Redesigning a minibinder against a Planctomycetales phosphatase

The surface this binder covers is mostly loop: a stretch rich in prolines, a neighbouring one carrying isoleucines and a glycine, and a scattering of charged side chains around them. It belongs to a low molecular weight phosphatase family protein from a Planctomycetales bacterium, and the sequence used may be just one domain of that protein. Nothing here is measured experimentally; all structures and binding effects are computational predictions.

Target sequence: MPDCGPPTLLFLCTGNYYRSRFAEYLFNDRAPARGLTWRALSRALRISPRNIGPLSVHAREELQRLGIEIEDPPRPPIPAREQDFSSSARIIAMKEAEHRAMIEAEFPDWVERVQYWHIDDLDCAEPHEALPRLQRHVDALLEQLAGETAN

Starting binder, 91 residues: MKIVKIEAKIVDYDGFLYFHFRVTTEDGKVFDVWGFIYEDENGEEKNLAIVYDAEIHEPLVERAPDIDVNLPPEERKKKFEELVREVIESF

Co-folded model of the target and the binder:
């Protein structure tokens, strides 16, 4: 029996600790209210011991303020694999300036098939600026997808 | 510090396995430990275990145990658990 499960959206950032995690939680929380069957996943392009989770305090605090449930304990980062790309209907990397080179190095067949956003990490932007911007991108994506499935 | 409880399990995230330990010590502190395999820059599989304070969700300690990555998951879980006990009891 073929498995035609719901379409998957893949969010990528470097460590899967902050930006891509926030995007995943937010998307999955808001998609049902818009009638979407899409499911978001998120993965790390480069796990390192310095950035291994489980989940940024900044992401946790903002998700809690938004009333979005987080499991206890939240999962740690998960590395990206080829099947994450090939099984996803849409792939979004948080910051082109960082992530294009990583994807080109590790997943070269996919580098031109990723949509790139421009959401700064902590090194360039405070969470109170970066997370609302990321939220606007996720909300805009939700609206786009809802418009595509509305008939 | 003496351990009064360990809850250990294998958690599967789309084929990527974590070994999760929630540990309670006699002073009432709670820790989460995640053990897993990652691929280093040379393409070699390495074990990593990270101990978190469960209240503030901050990493406290990390270890790279020399566990044979080809062992069955339940055997790897047992070896991670031995490491977890050693590390947390040293607190």
């Amino acid at each position: 029996m073929p498995d035609c499960g719901p379409p998957t959206l893949l969010f990528l950032c470097t460590g899967n600790y902050y930006r891509s995690r926030f995007a995943e939680y937010l998307f999955n929380d808001r998609a049902p209210a818009r009638g979407l069957t899409w499911r978001a996943l998120s993965r790390a392009l480069r796990i390192s011991p310095r950035n291994i989770g489980p989940l940024s305090v900044h992401a946790r605090e903002e998700l809690q303020r938004l009333g979005i449930e987080i499991e206890d304990p939240p999962r740690p980062p998960i590395p990206a694999r080829e099947q994450d790309f090939s099984s996803s209907a849409r792939i979004i990397a948080m910051k082109e300036a960082e992530h294009r080179a990583m994807i080109e190095a590790e997943f070269p067949d996919w580098v031109e098939r990723v949509q790139y956003w421009h959401i700064d990490d902590l090194d360039c932007a405070e969470p109170h600026e970066a997370l609302p911007r990321l939220q606007r991108h996720v909300d805009a994506l939700l609206e786009q997808l809802a418009g595509e499935t509305a008939n | 510090m003496k351990i009064v409880k360990i809850e250990a399990k294998i958690v599967d995230y789309d084929g990527f396995l974590y070994f999760h330990f929630r540990v309670t010590t006699e002073d009432g502190k709670v820790f989460d430990v995640w053990g897993f395999i990652y691929e280093d820059e040379n393409g070699e599989e390495k074990n990593l275990a990270i101990v978190y304070d469960a209240e503030i969700h901050e990493p406290l300690v990390e270890r790279a145990p020399d566990i044979d990555v080809n062992l069955p998951p339940e055997e790897r879980k047992k070896k991670f658990e031995e490491l977890v006990r050693e590390v947390i009891e040293s607190f």

The binder initially meets the target mainly through its strands. Its Y13, F16, Y18, H20 and W34 lie along the target's proline-rich stretch from P73 to P79, while its D14 and R22 form salt bridges with target R43 and D72. Each variant is built on the current lead, at first the starting binder, and its changes carry forward only if it takes over.

The first variant, D14N/Y18E, is predicted to be strongly deleterious. In the lead, the binder's loop residue D14 pairs with target R43, and Y18 on the second strand rests on target P76 and P77, hydrogen bonding to the P77 backbone. The variant has no reliable pose. Neutralizing the aspartate could be costly, as could putting a charge against proline rings, and this pair cannot separate the two.

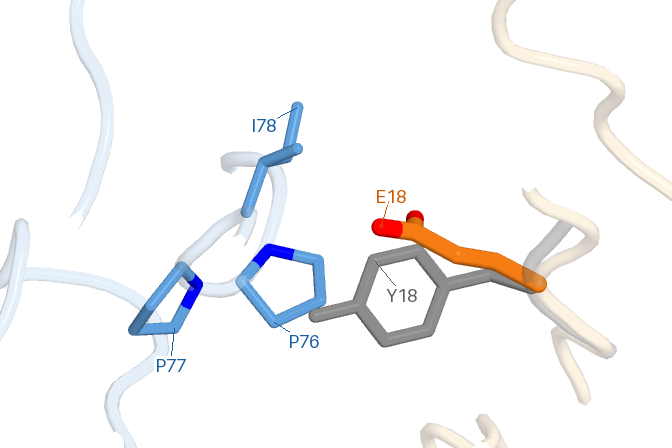
Y18E laid onto the earlier design's pose near target P76, P77 and I78, with the old side chain gray, the new one orange and target residues blue. Each close-up shows one of several predicted models, with close polar atoms joined by dashes; some don't hold up in repeat predictions, and the text doesn't count them.

With F36W/E62Q, predicted affinity decreases. Both positions gain contacts: tryptophan on the binder's third strand reaches target P76, and glutamine in its first helix touches target I52 and hydrogen bonds to the P49 backbone. Meanwhile binder Y18 loses its hydrogen bond to target P77. The contacts give no clear explanation, but they show that adding more need not improve a design.

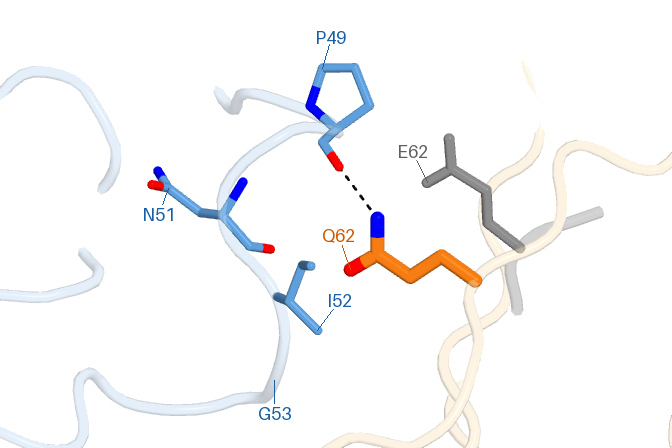
E62Q beside target P49, N51, I52 and G53.

R22S/I50V is less likely to bind, by the model. Serine on the binder's second strand gives up the salt bridge to target D72, while valine on the fourth picks up a contact with target I52. The lost charge pair is one possible cause, though the valine could also be responsible.

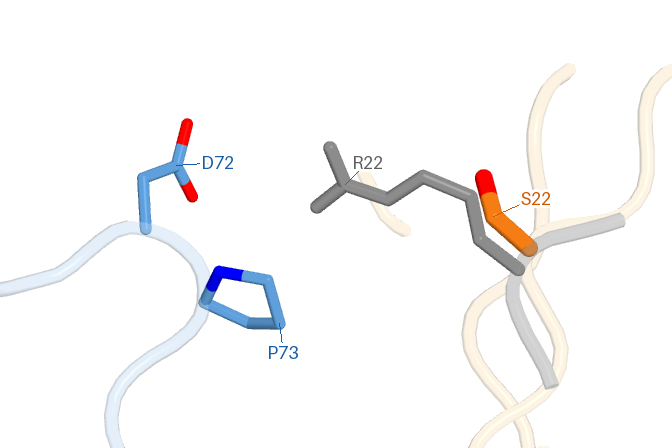
R22S with target D72 and P73.

Y52S/I56L is predicted to be beneficial and becomes the current lead. The binder's loop residue Y52 had pressed against target G53 and P54, and the backbone of helix residue I56 had hydrogen bonded to target R60. Neither replacement keeps a steady contact. Instead, binder W34 reaches target P54, F36 reaches P76 and Y13 hydrogen bonds to R75, although Y18 loses its bond to P77. Removing the bulky tyrosine may let the sheet settle differently, but the leucine could contribute too.

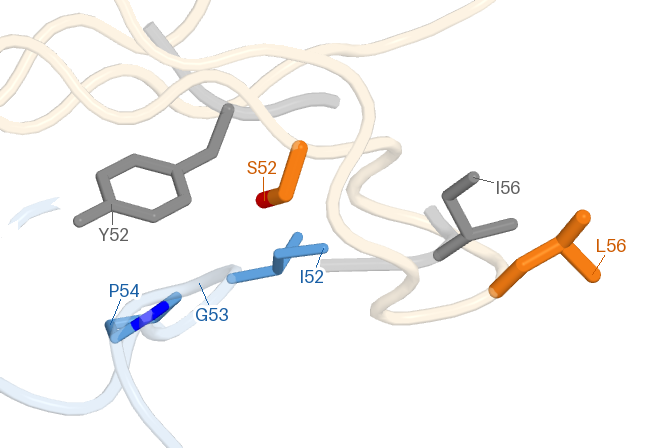
Y52S and I56L with target I52, G53 and P54.

Predicted affinity decreases sharply for Y18E/D32E, which the model cannot place with confidence. Binder Y18 had been lying against target R75 and P76, and D32, on the third strand, sat near the like-charged target D72. Glutamate at 32 retains that charge, while glutamate at 18 removes an aromatic face. Y18E is shared with the first variant, making it the likelier culprit.

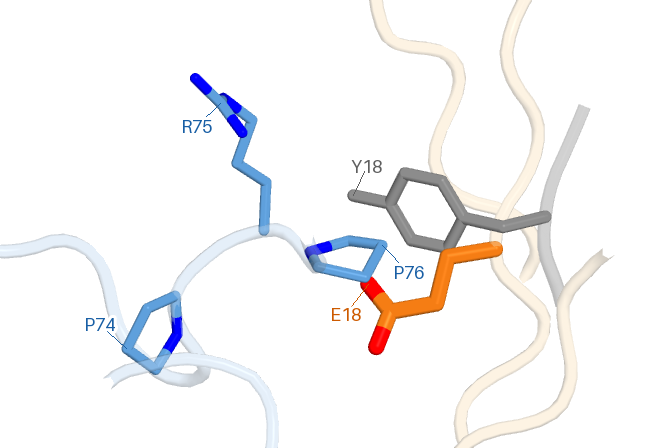
Y18E with target P74, R75 and P76.

Y18F/E62F is also far less likely to bind, by the model. Phenylalanine at 18 touches target P76 and I78 in place of R75 and P76, and phenylalanine at 62 loses the glutamate's contact with target P49. The binder shifts, breaking the salt bridge from its D14 to target R43. Keeping a ring at 18 does not save this pair, though the missing hydroxyl cannot be blamed on its own.

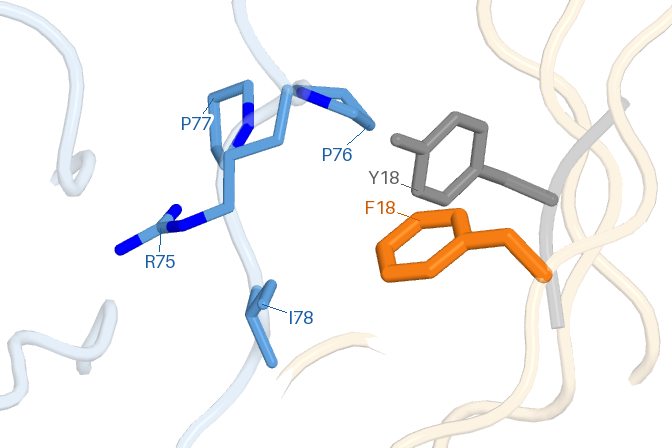
Y18F among target R75, P76, P77 and I78.

Predicted affinity increases with D27E, and this variant takes over as lead. The position lies in a binder loop, where neither acid makes steady contact with the target. The interface does not explain the gain.

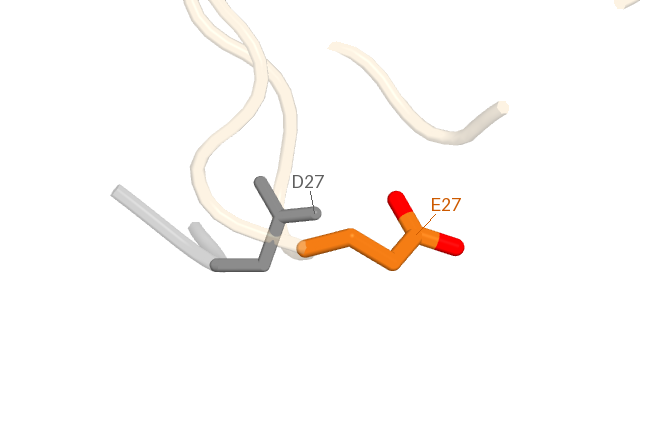
D27E, with no target residue close enough to draw.

Y18L, a single change, is predicted to be strongly deleterious. Leucine still touches target P76 but loses R75. The disturbance spreads, as binder Y13 loses its hydrogen bond to target R75 and W34 loses its contacts with P54 and the P74 backbone. A hydrophobic side chain alone seems insufficient here. Tyrosine's flat ring, well suited to stacking on proline, may also help position its neighbours.

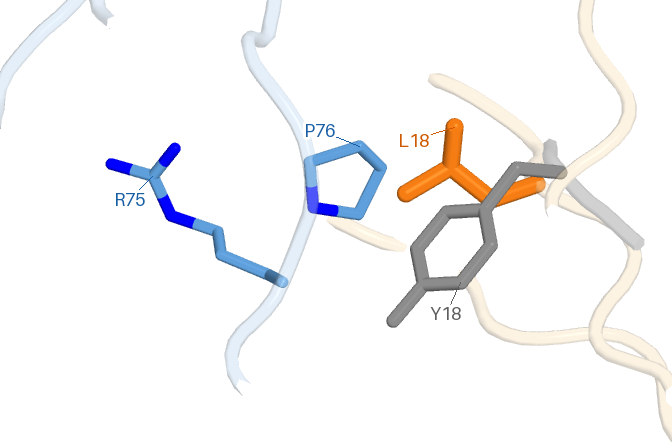
Y18L against target R75 and P76.

For R22W/Y38V, predicted affinity decreases steeply, and no dependable pose emerges. The changes remove the binder's salt bridge to target D72 and a third-strand ring that covered target I47 and P49. Valine probably cannot span that nonpolar patch, and tryptophan may fit poorly beside the aspartate. Either could account for the result.

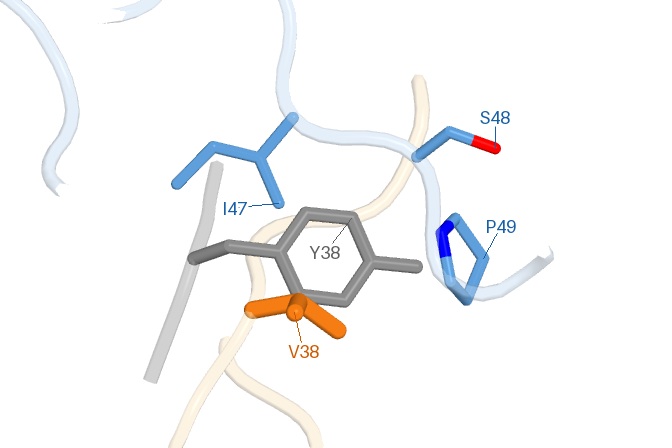
Y38V near target I47, S48 and P49.

The model rates R22F/F36Y much less likely to bind. Tyrosine at 36 keeps the phenylalanine's contacts with target I47 and P76, whereas phenylalanine at 22 finds nothing to replace the pairing with target D72. Binder Y13 and Y18 both lose hold of target R75. A hydrophobic group near the acid or a hydroxyl in a nonpolar spot might be at fault.

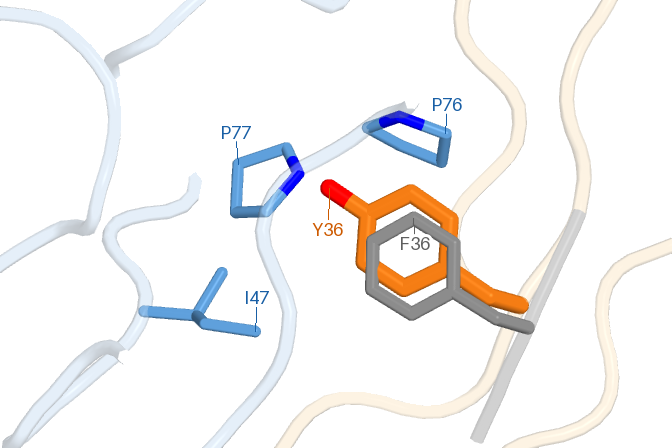
F36Y with target I47, P76 and P77.

E26K is predicted to be neutral, so the lead stays. This binder loop position has no steady target contact before or after, which is probably why reversing its charge matters so little.

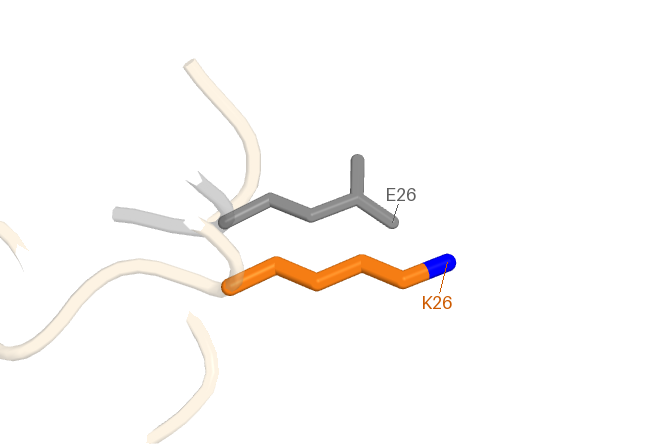
E26K, with no target residue within drawing range.

R22M/L56V brings a large decrease in predicted affinity and leaves the pose uncertain. Methionine cannot reproduce the arginine's salt bridge to target D72. Binder L56 had no steady target contact, but valine is less comfortable in a helix than leucine, so an effect on the binder's own structure is also possible.

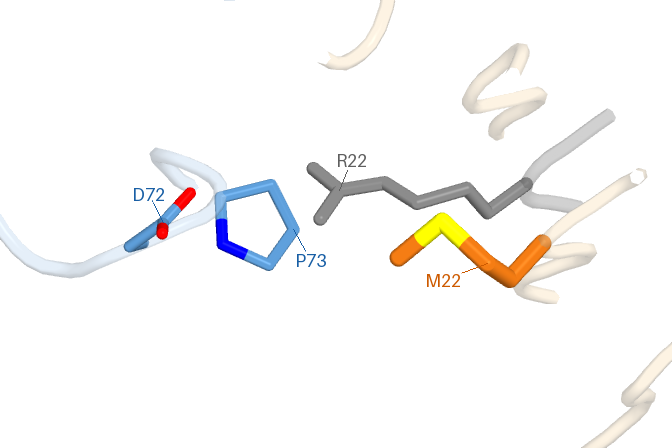
R22M near target D72 and P73.

T24K/P59V is more likely to bind, by the model, and becomes the new lead. Position 24 on the binder's second strand has no steady target contact either way. In the first helix, P59 had touched target I52 and G53, and valine does not. The pose shifts, bringing binder Y13 onto target P76 and F16 onto R81, while Y13's hydrogen bond to R75 disappears. Replacing proline may relax the helix and reseat the binder, but neither change is tested alone.

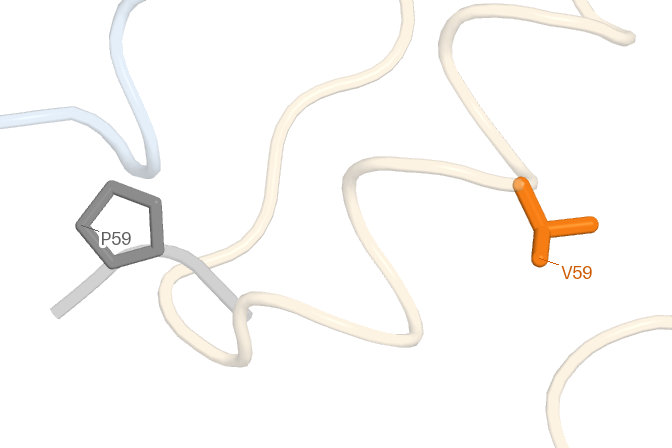
P59V with the old binder laid onto the new pose and no target residue close enough to draw.

S52Y/H57N is predicted to be highly deleterious. In the lead, binder S52 only grazes the target, while helix residue H57 rests on target I52 and hydrogen bonds to the backbone of P49 and N51. The variant has no trustworthy pose. Asparagine may be unable to reproduce those contacts, or the restored tyrosine may crowd the shifted interface.

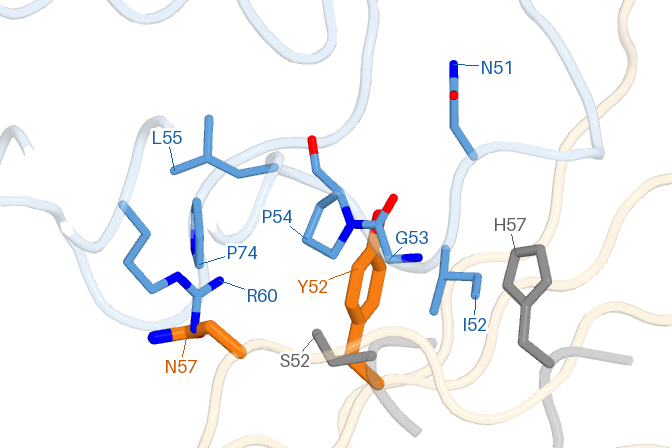
H57N and S52Y laid onto the earlier design's pose, near target N51, I52, G53, P54 and R60.

Predicted affinity is essentially unchanged by F36S, which is not carried forward. Serine loses the ring's contact with target I47, but binder L48 now touches that residue and may compensate. The salt bridge from binder R22 to target D72 also disappears with little overall effect.

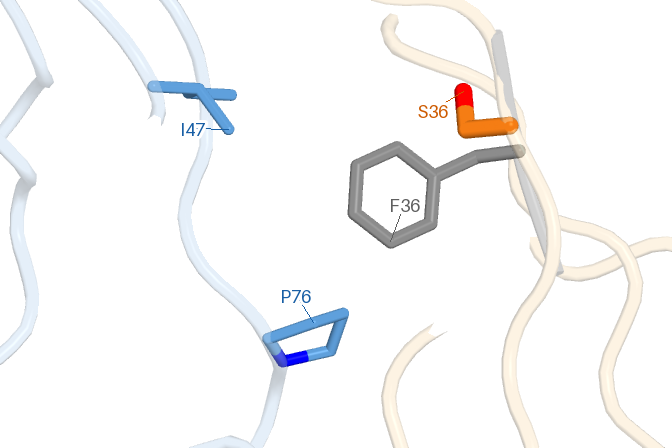
F36S with target I47 and P76.

R22N is likewise predicted to be neutral, and the lead is retained. Asparagine makes no steady target contact, so the salt bridge to target D72 appears dispensable in this lead. That cautions against blaming its loss for the earlier declines, all of which involved a second change and an earlier lead.

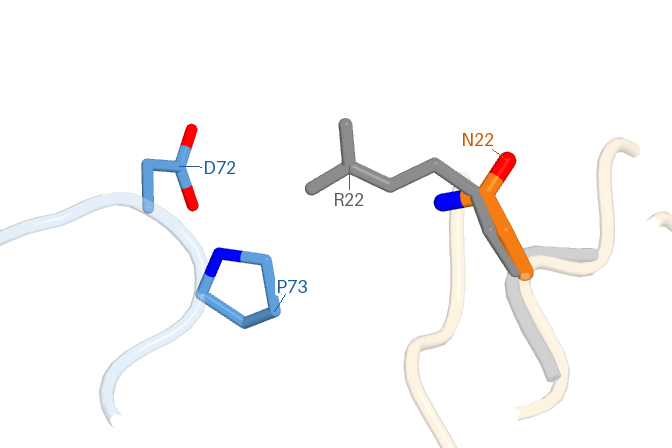
R22N beside target D72 and P73.

W34L/I50W is much less likely to bind, by the model. On the binder's third strand, W34 had spanned target P54, P73 and P76, and leucine no longer reaches P73. Tryptophan at 50 spreads well beyond the isoleucine's patch at target G53 and P54, reaching I47, N51, P76 and P77, yet binder Y18 loses its hydrogen bond to P77. The new bulk may disturb the fit, or the ring at 34 may be hard to replace.

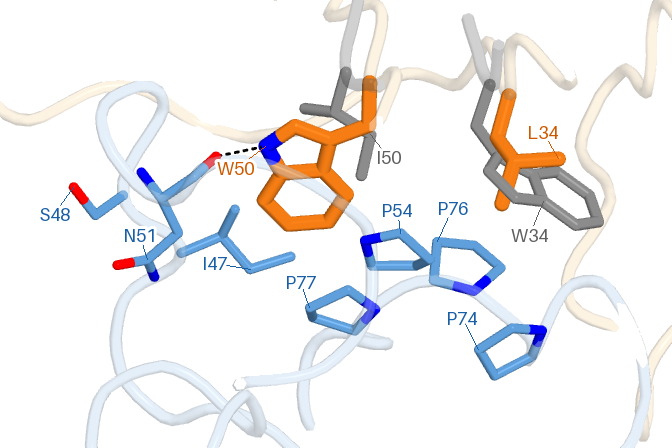
I50W and W34L among target I47, N51, P54, P76 and P77.

The best design overall carries T24K/D27E/Y52S/I56L/P59V. It is far more likely to bind than the starting design, by the model, and its predicted interface is confident.

Final binder: MKIVKIEAKIVDYDGFLYFHFRVKTEEGKVFDVWGFIYEDENGEEKNLAIVSDAELHEVLVERAPDIDVNLPPEERKKKFEELVREVIESF

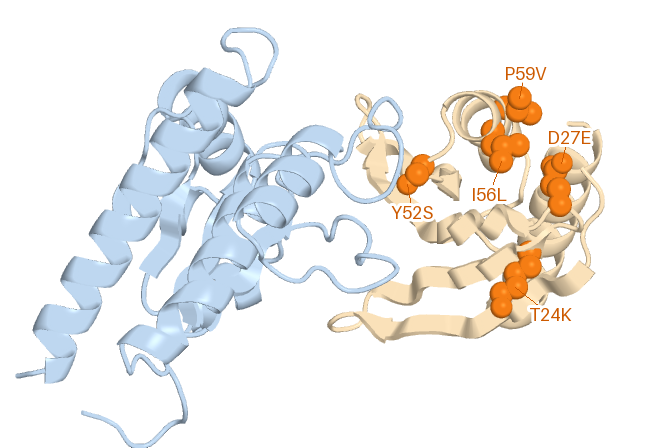
The final complex, with the target pale blue, the binder pale orange and side chains that differ from the start as orange spheres.

On this target, the predictions favor aromatic side chains laid along the proline-rich loop. Binder Y18, against target P76 and P77, has the clearest support: leucine alone is strongly deleterious in the model, as is every pair containing glutamate or phenylalanine there. Binder W34 over target P54, P73 and P76, Y38 over I47 and P49, H57 bonding to the loop backbone, and an acidic D14 facing R43 also look worth keeping, though each is changed only alongside another residue. Binder Y13 and F16 extend the aromatic surface to target I78 but are untested.

The predictions are more permissive elsewhere. The final lead tolerates serine at binder position 36 or asparagine at 22, although every pair with a hydrophobic replacement at 22 fares much worse. They lean toward a small residue at 52 and no proline at 59, both on paired evidence, and none of the retained side chains makes a steady target contact. Above all, they favor preserving the existing aromatic face, keeping negative charge away from position 18, and avoiding bulk added simply to make more contacts.